# Nanobody designs against a Clostridium ATP cone domain

Target, the ATP cone domain from Clostridium: MKEKRGRVHMRVVKRNGKFEDFQIQKLERSIKNSASDINIVFNNSDIKLLCNEIMKELSVACKDNDLTSSYEIVGVTLSVLKNNNFGKVINSYLGI

Starting nanobody: QVQLQESGGGLVQPGGSLRLSCAASGFTFSTSGMSWVRQAPGEGREWVSDILPSGGSTFYADSVKGRFTIARDNVKNTLYLLMDSLKSDDTAVYYCARIDSSDDPYYKPKLHWGQGTQVTVSS

Structure prediction before any mutation:
Amino acid sequence: MKEKRGRVHMRVVKRNGKFEDFQIQKLERSIKNSASDINIVFNNSDIKLLCNEIMKELSVACKDNDLTSSYEIVGVTLSVLKNNNFGKVINSYLGI
Amino acid sequence: QVQLQESGGGLVQPGGSLRLSCAASGFTFSTSGMSWVRQAPGEGREWVSDILPSGGSTFYADSVKGRFTIARDNVKNTLYLLMDSLKSDDTAVYYCARIDSSDDPYYKPKLHWGQGTQVTVSS
């Protein structure tokens, strides 16, 4: 399915002060890889719902200037995964 | 050298309250994300809560939401976990952790751990 143009174009302020565009597809891959490391495979609809929820929460959090941070991305990702019963994926994602 | 020192654990009855503290040194506390993680006897580690460097946003596992509050004092370089309505399932060693996020926000972060403080909830 073609991706629609995002209404909010988020950027990430990295720890070193540099900026880059936020790419949800890269976060999706990271989550899928963390799950794969513990033999969990998301069906396509579940991973899409998780990523949509993450984008939604990030958009609320950074409404002032479309900026987020790696800390905020981590926090939102953990919350969304936990609230959707993917606690084992959290442990793999955090390396715990 | 990152140093994280937890305190405030102890024995408490169900329904009771505790406040955990974590004194931080060896890094710029105000610019680091912080986390609480716990490990119950015979179980793996469980993420409990995160807080942004500014303290502006907090995140909780559903199992503690509404009962636990994460907070930070960037003047005193101290992280807190305020625990109310404690249950036997909350019995665990609680670890304070600094989130060492990579320059790539999509790679999994690494945590730097404290020594832990024991919380025991028993009838």

Every complex described here is a model, and every binding outcome is computed rather than measured.

Design 1. The nanobody's Y106→I + L111→K variant is set against the starting design, and its predicted binding is far inferior. In CDR3, Y106 lies against target F22, Q23, K26 and L27 and hydrogen-bonds to the target backbone, whereas isoleucine only grazes target K26. K111 gives up a faint contact with target I96, and the binder shifts. Losing the ring and hydroxyl is a plausible cost, though neither edit is isolated. The start remains the incumbent.

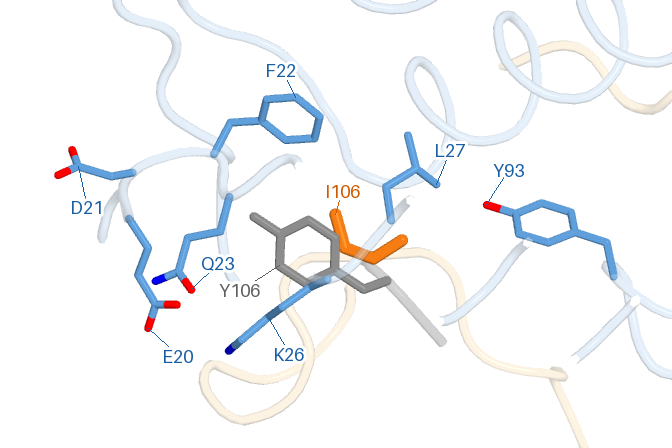
Y106→I beside target F22, Q23, K26 and L27, with the old side chain gray, the new one orange and target residues blue. Dashes in these pictures mark polar contacts in a single prediction; the text counts only contacts that most of the models share.

Design 2. In silico, the affinity of S32→Y + L52→D improves over the incumbent, and both edits carry forward. CDR1 position 32 only brushes target Y71 before and after, while CDR2 position 52 loses its packing against target Y71 and E72. Binder S57 and F59 pick up target E72, but the salt bridge from binder D100 to target R15 disappears. These contacts do not clearly explain the gain.

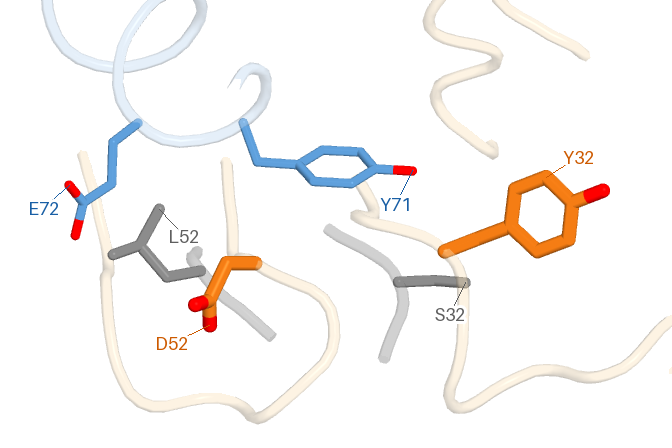
S32→Y + L52→D near target Y71 and E72.

Design 3. For K108→R + L111→F, predicted binding is much lower. In the incumbent's CDR3, K108 forms a salt bridge with target D37 and rests on target Y93, while L111 skims target L94 and I96. The edits preserve charge and hydrophobicity, respectively, but the variant cannot be placed reliably, so the cause is unclear.

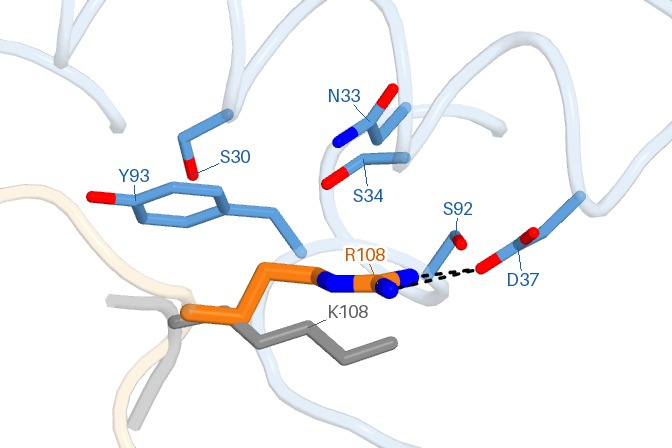
K108→R near target S34, D37, S92 and Y93.

Design 4. Set against the incumbent, F59→I + L111→P is far inferior in modelled binding. In CDR2, F59 spans target E72, G75 and V76, while isoleucine reaches only G75. P111 gains packing against target I96, but the binder shifts, and framework contacts with target I96 and K82 are lost. A flat ring may cover this helix better than a branched side chain, or proline may distort CDR3.

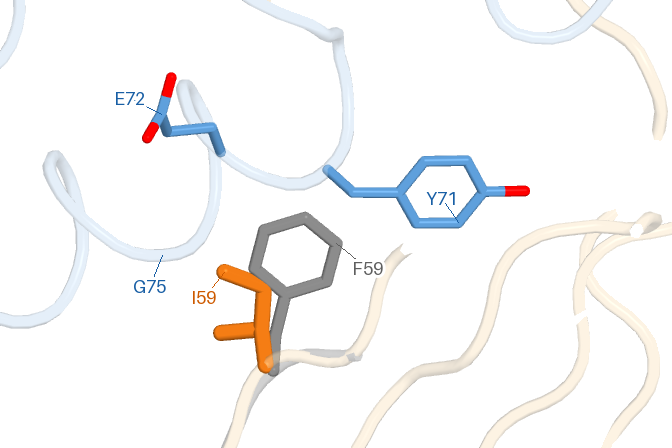
F59→I near target Y71, E72 and G75, with the old binder laid onto the new pose.

Design 5. The computed affinity of G33→V + K108→N declines sharply relative to the incumbent. Valine adds bulk in CDR1 where glycine just reaches target Y71, and asparagine removes the charge that pairs with target D37. Either could matter, but there is no dependable model of the new complex to inspect.

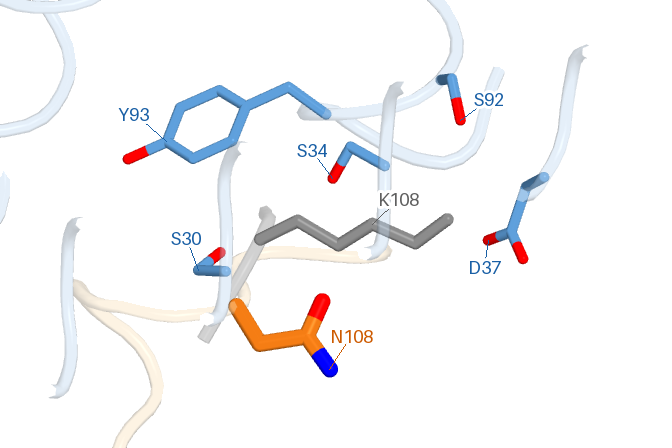
K108→N near target S34, D37 and Y93.

Design 6. For D103→W + P109→F, predicted binding is far lower. In the incumbent, D103 lightly touches target K14, and P109 sits against target V74 and Y93. Large aromatic side chains may crowd or reshape CDR3, although the variant's placement is too uncertain to show this.

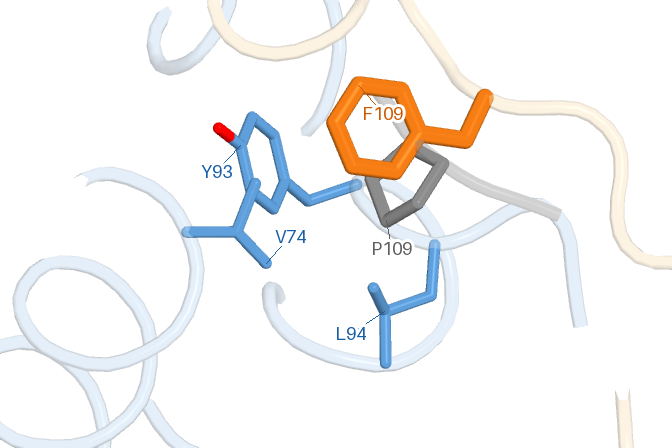
P109→F beside target V74, Y93 and L94.

Design 7. L111→I is compared with the incumbent, and its predicted binding is far inferior. Leucine makes only glancing contact with target L94 and I96, yet its isomer leaves the binder without a reliable placement. Direct contacts do not explain this; branching next to the backbone may disturb the shape of CDR3.

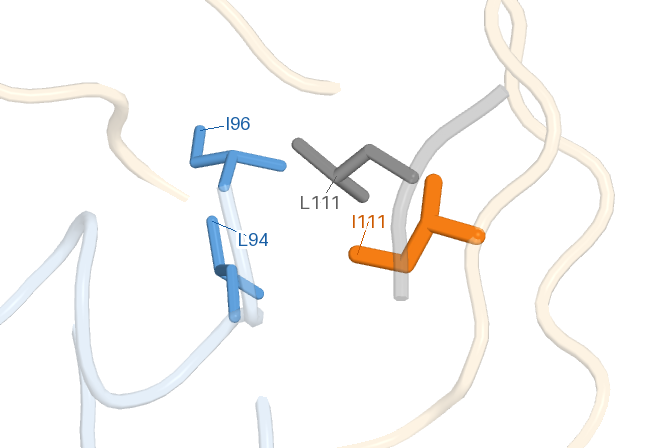
L111→I beside target L94 and I96.

Design 8. In silico, the affinity of S102→P improves, making it the incumbent. Serine has no persistent target contact, whereas proline lies against target S70 and Y71. Nearby in CDR3, D103 engages target K14 and R15, and Y107 replaces P105 against target V12. Proline probably helps by adding contact surface, and may also steady the loop.

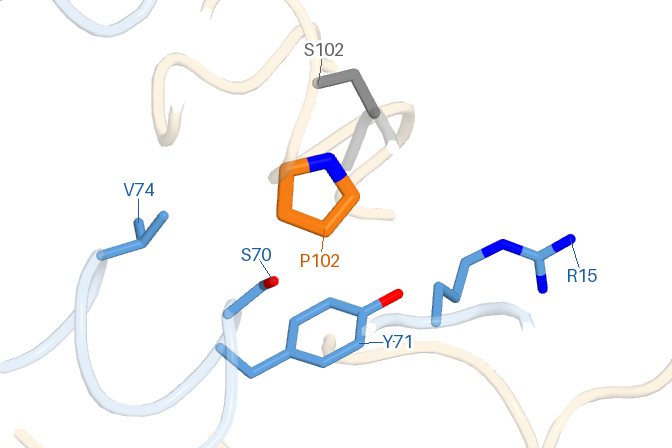
S102→P near target R15, S70 and Y71, with the old binder laid onto the new pose.

Design 9. For P53→L + P102→K, modelled binding is much lower. Leucine keeps the contact between CDR2 position 53 and target Y71. Lysine loses proline's packing against target S70 and Y71 and only grazes target R15. A positive charge beside that arginine is probably unfavorable, though losing either proline may also loosen its loop.

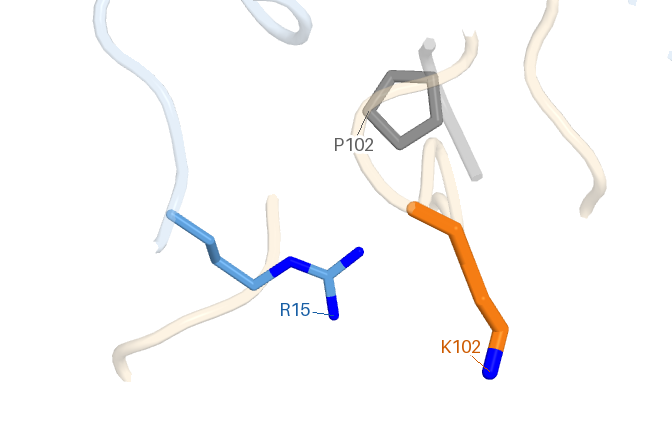
P102→K near target R15, with the old binder laid onto the new pose.

Design 10. Set against the incumbent, P53→Y + F59→W is far inferior in predicted binding. Both side chains grow, yet touch less. Y53 scarcely reaches target Y71, which proline sits against, and W59 keeps target G75 but loses E72 and V76. Binder S57 also loses its hydrogen bond to target E72. The larger rings may fit poorly along this helix.

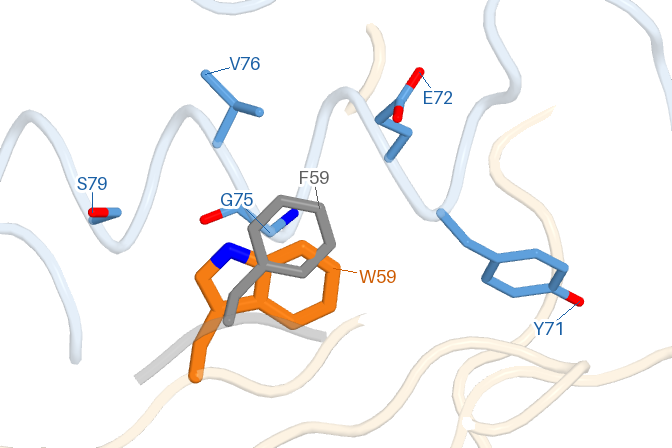
F59→W beside target E72, G75, V76 and S79.

Design 11. The computed affinity of S57→N + D103→N falls far below the incumbent's. In CDR2, N57 retains the hydrogen bond to target E72. D103 contacts target K14 and hydrogen-bonds to target S70 and the R15 backbone, whereas N103 merely skims the target's K14 to N16 loop. This suggests that the basic loop favors a carboxylate, though N57 may contribute to the decline.

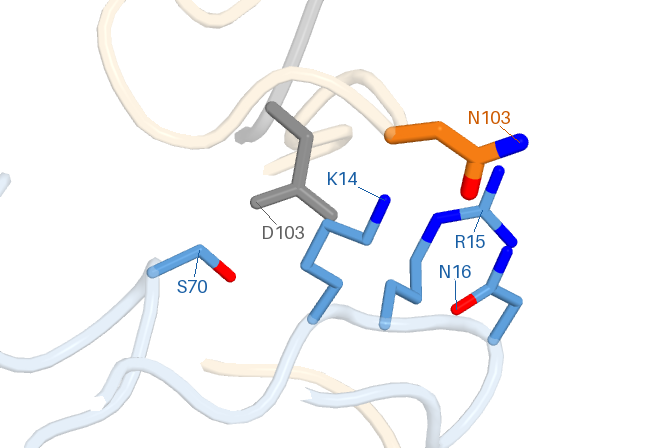
D103→N near target K14, R15, N16 and S70.

Design 12. For D52→L + P102→D, predicted binding is higher, and this becomes the incumbent. L52 again lies against target Y71 and E72, while binder S57 loses its bond to the latter. D102 trades proline's packing for a salt bridge with target R15 and hydrogen bonds to target K14, R15 and S70. In this model, binder Y107 occupies the patch around target F22 and L27 that binder Y106 holds in the starting design. Charge pairing and restored packing could both contribute.

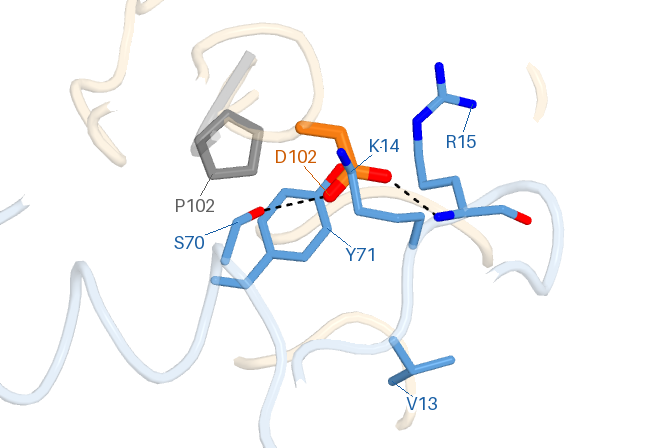
P102→D near target K14, R15, S70 and Y71, with the old binder laid onto the new pose.

Design 13. D102→Q + P109→M is set against the incumbent, and its modelled binding is far inferior. Neutral glutamine touches target S70 and Y71 but gives up target K14 and R15, and CDR1 loses contacts with that arginine too. M109 keeps proline's partners, target V74, Y93 and L94, and adds a backbone hydrogen bond. The missing carboxylate seems the likelier cause, although it is not tested alone.

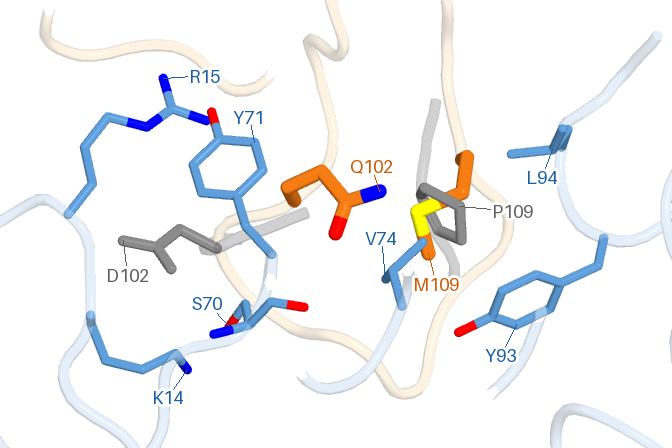
D102→Q + P109→M with target K14, R15, S70, Y71, V74, Y93 and L94.

Design 14. In silico, the affinity of Y107→D declines steeply relative to the incumbent. The tyrosine nestles among target F22, K26, L27 and I73 and hydrogen-bonds to the backbone of target Q23. Aspartate only brushes target S30 and Y93, and other CDR3 contacts rearrange. This single edit accounts for the loss, probably because a short, charged side chain cannot fill a largely hydrophobic site.

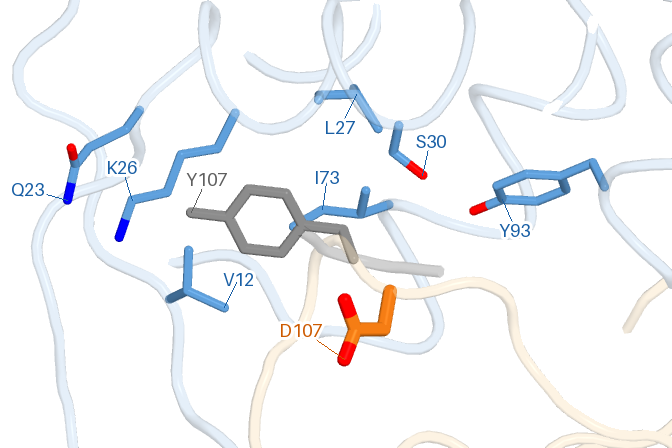
Y107→D among target Q23, K26, L27, S30, I73 and Y93.

Design 15. For D102→S + K108→R, predicted binding is much lower. Serine reduces aspartate's salt bridge and hydrogen bonds to a faint touch on target R15. Arginine exchanges lysine's hydrogen bonds to the backbone of target S92 and Y93 for one to target S34 and a salt bridge with target D37. That new pairing may fail to offset the loss at binder position 102, or arginine may itself be unfavorable.

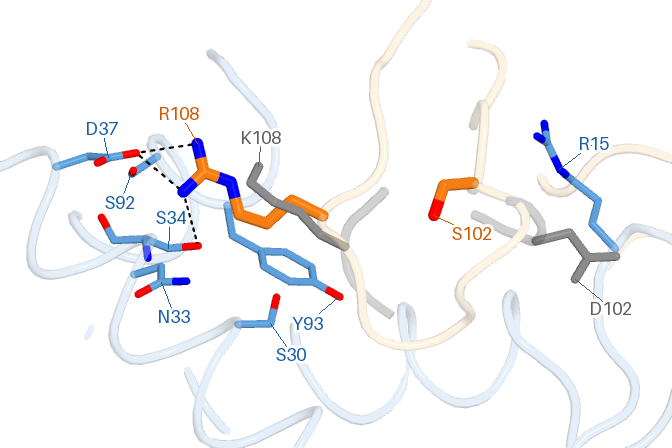
D102→S + K108→R with target R15, S34, D37, S92 and Y93.

Design 16. Set against the incumbent, G33→L + L52→D is inferior in predicted binding. L33 packs against target Y71 and V74, where glycine offers little, but D52 loses leucine's hold on target Y71 and E72. Binder W47, F59 and I99 also lose contacts along that helix, despite gains elsewhere. The added CDR1 packing may not repay these losses, and neither edit is kept.

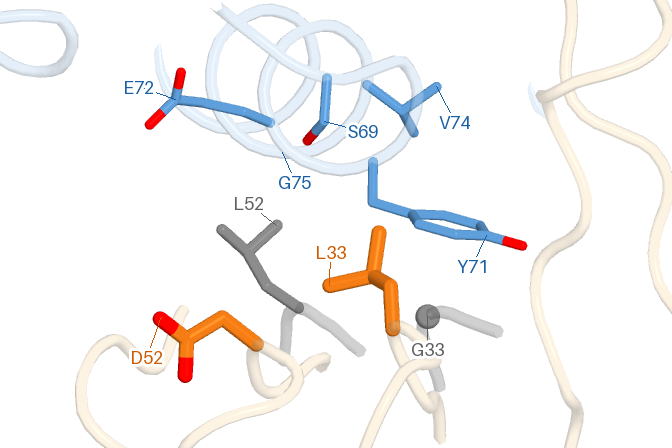
G33→L + L52→D near target Y71, E72, V74 and G75.

The best overall is design 12, which differs from the start by S32→Y + S102→D and is predicted to bind far better, with a confidently modelled interface.

Its sequence: QVQLQESGGGLVQPGGSLRLSCAASGFTFSTYGMSWVRQAPGEGREWVSDILPSGGSTFYADSVKGRFTIARDNVKNTLYLLMDSLKSDDTAVYYCARIDSDDDPYYKPKLHWGQGTQVTVSS

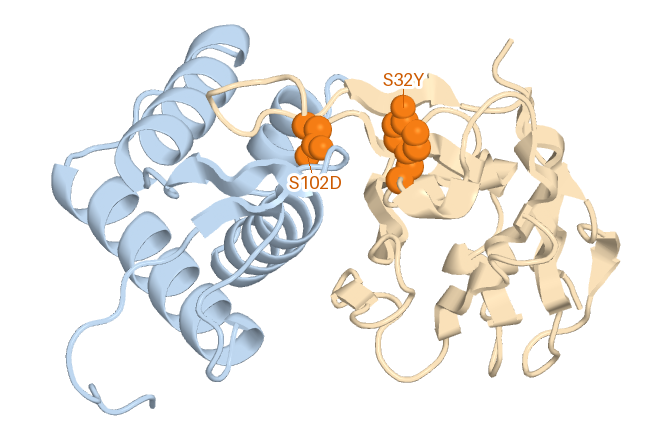
The whole final complex, with the target pale blue, the binder pale orange and the side chains that differ from the start as orange spheres.

The predictions favor an acidic CDR3 side chain facing target K14, R15 and S70. Binder D102 fills that role in the best design, with T31 and Y32 also against target R15 and S101 bonded to target S70. They also favor a tyrosine in the hydrophobic site around target F22, L27 and I73, supplied by binder Y107. Beside it, binder K108 bonds to the backbone of target S92 and Y93, and P109 covers target V74, Y93 and L94.

Along the target helix from Y71 to V76, the favored design presents moderately sized nonpolar side chains: L52, P53, F59 and I99. The case for L52 is the least settled, since aspartate there appears in both an improved and a poorer design, never alone. Binder framework residues V37, R45, W47 and W113 together cover target L78, I90, L94 and I96.

The clearest edits to avoid are Y107→D and L111→I, each of which sharply lowers predicted binding on its own. Paired edits give weaker evidence against neutralizing the aspartate that faces the target's basic loop, placing lysine there, enlarging binder G33 or P53, or replacing binder F59, K108 or P109. Binder L111 shows that even a conservative edit at a position with little target contact can carry a large predicted cost.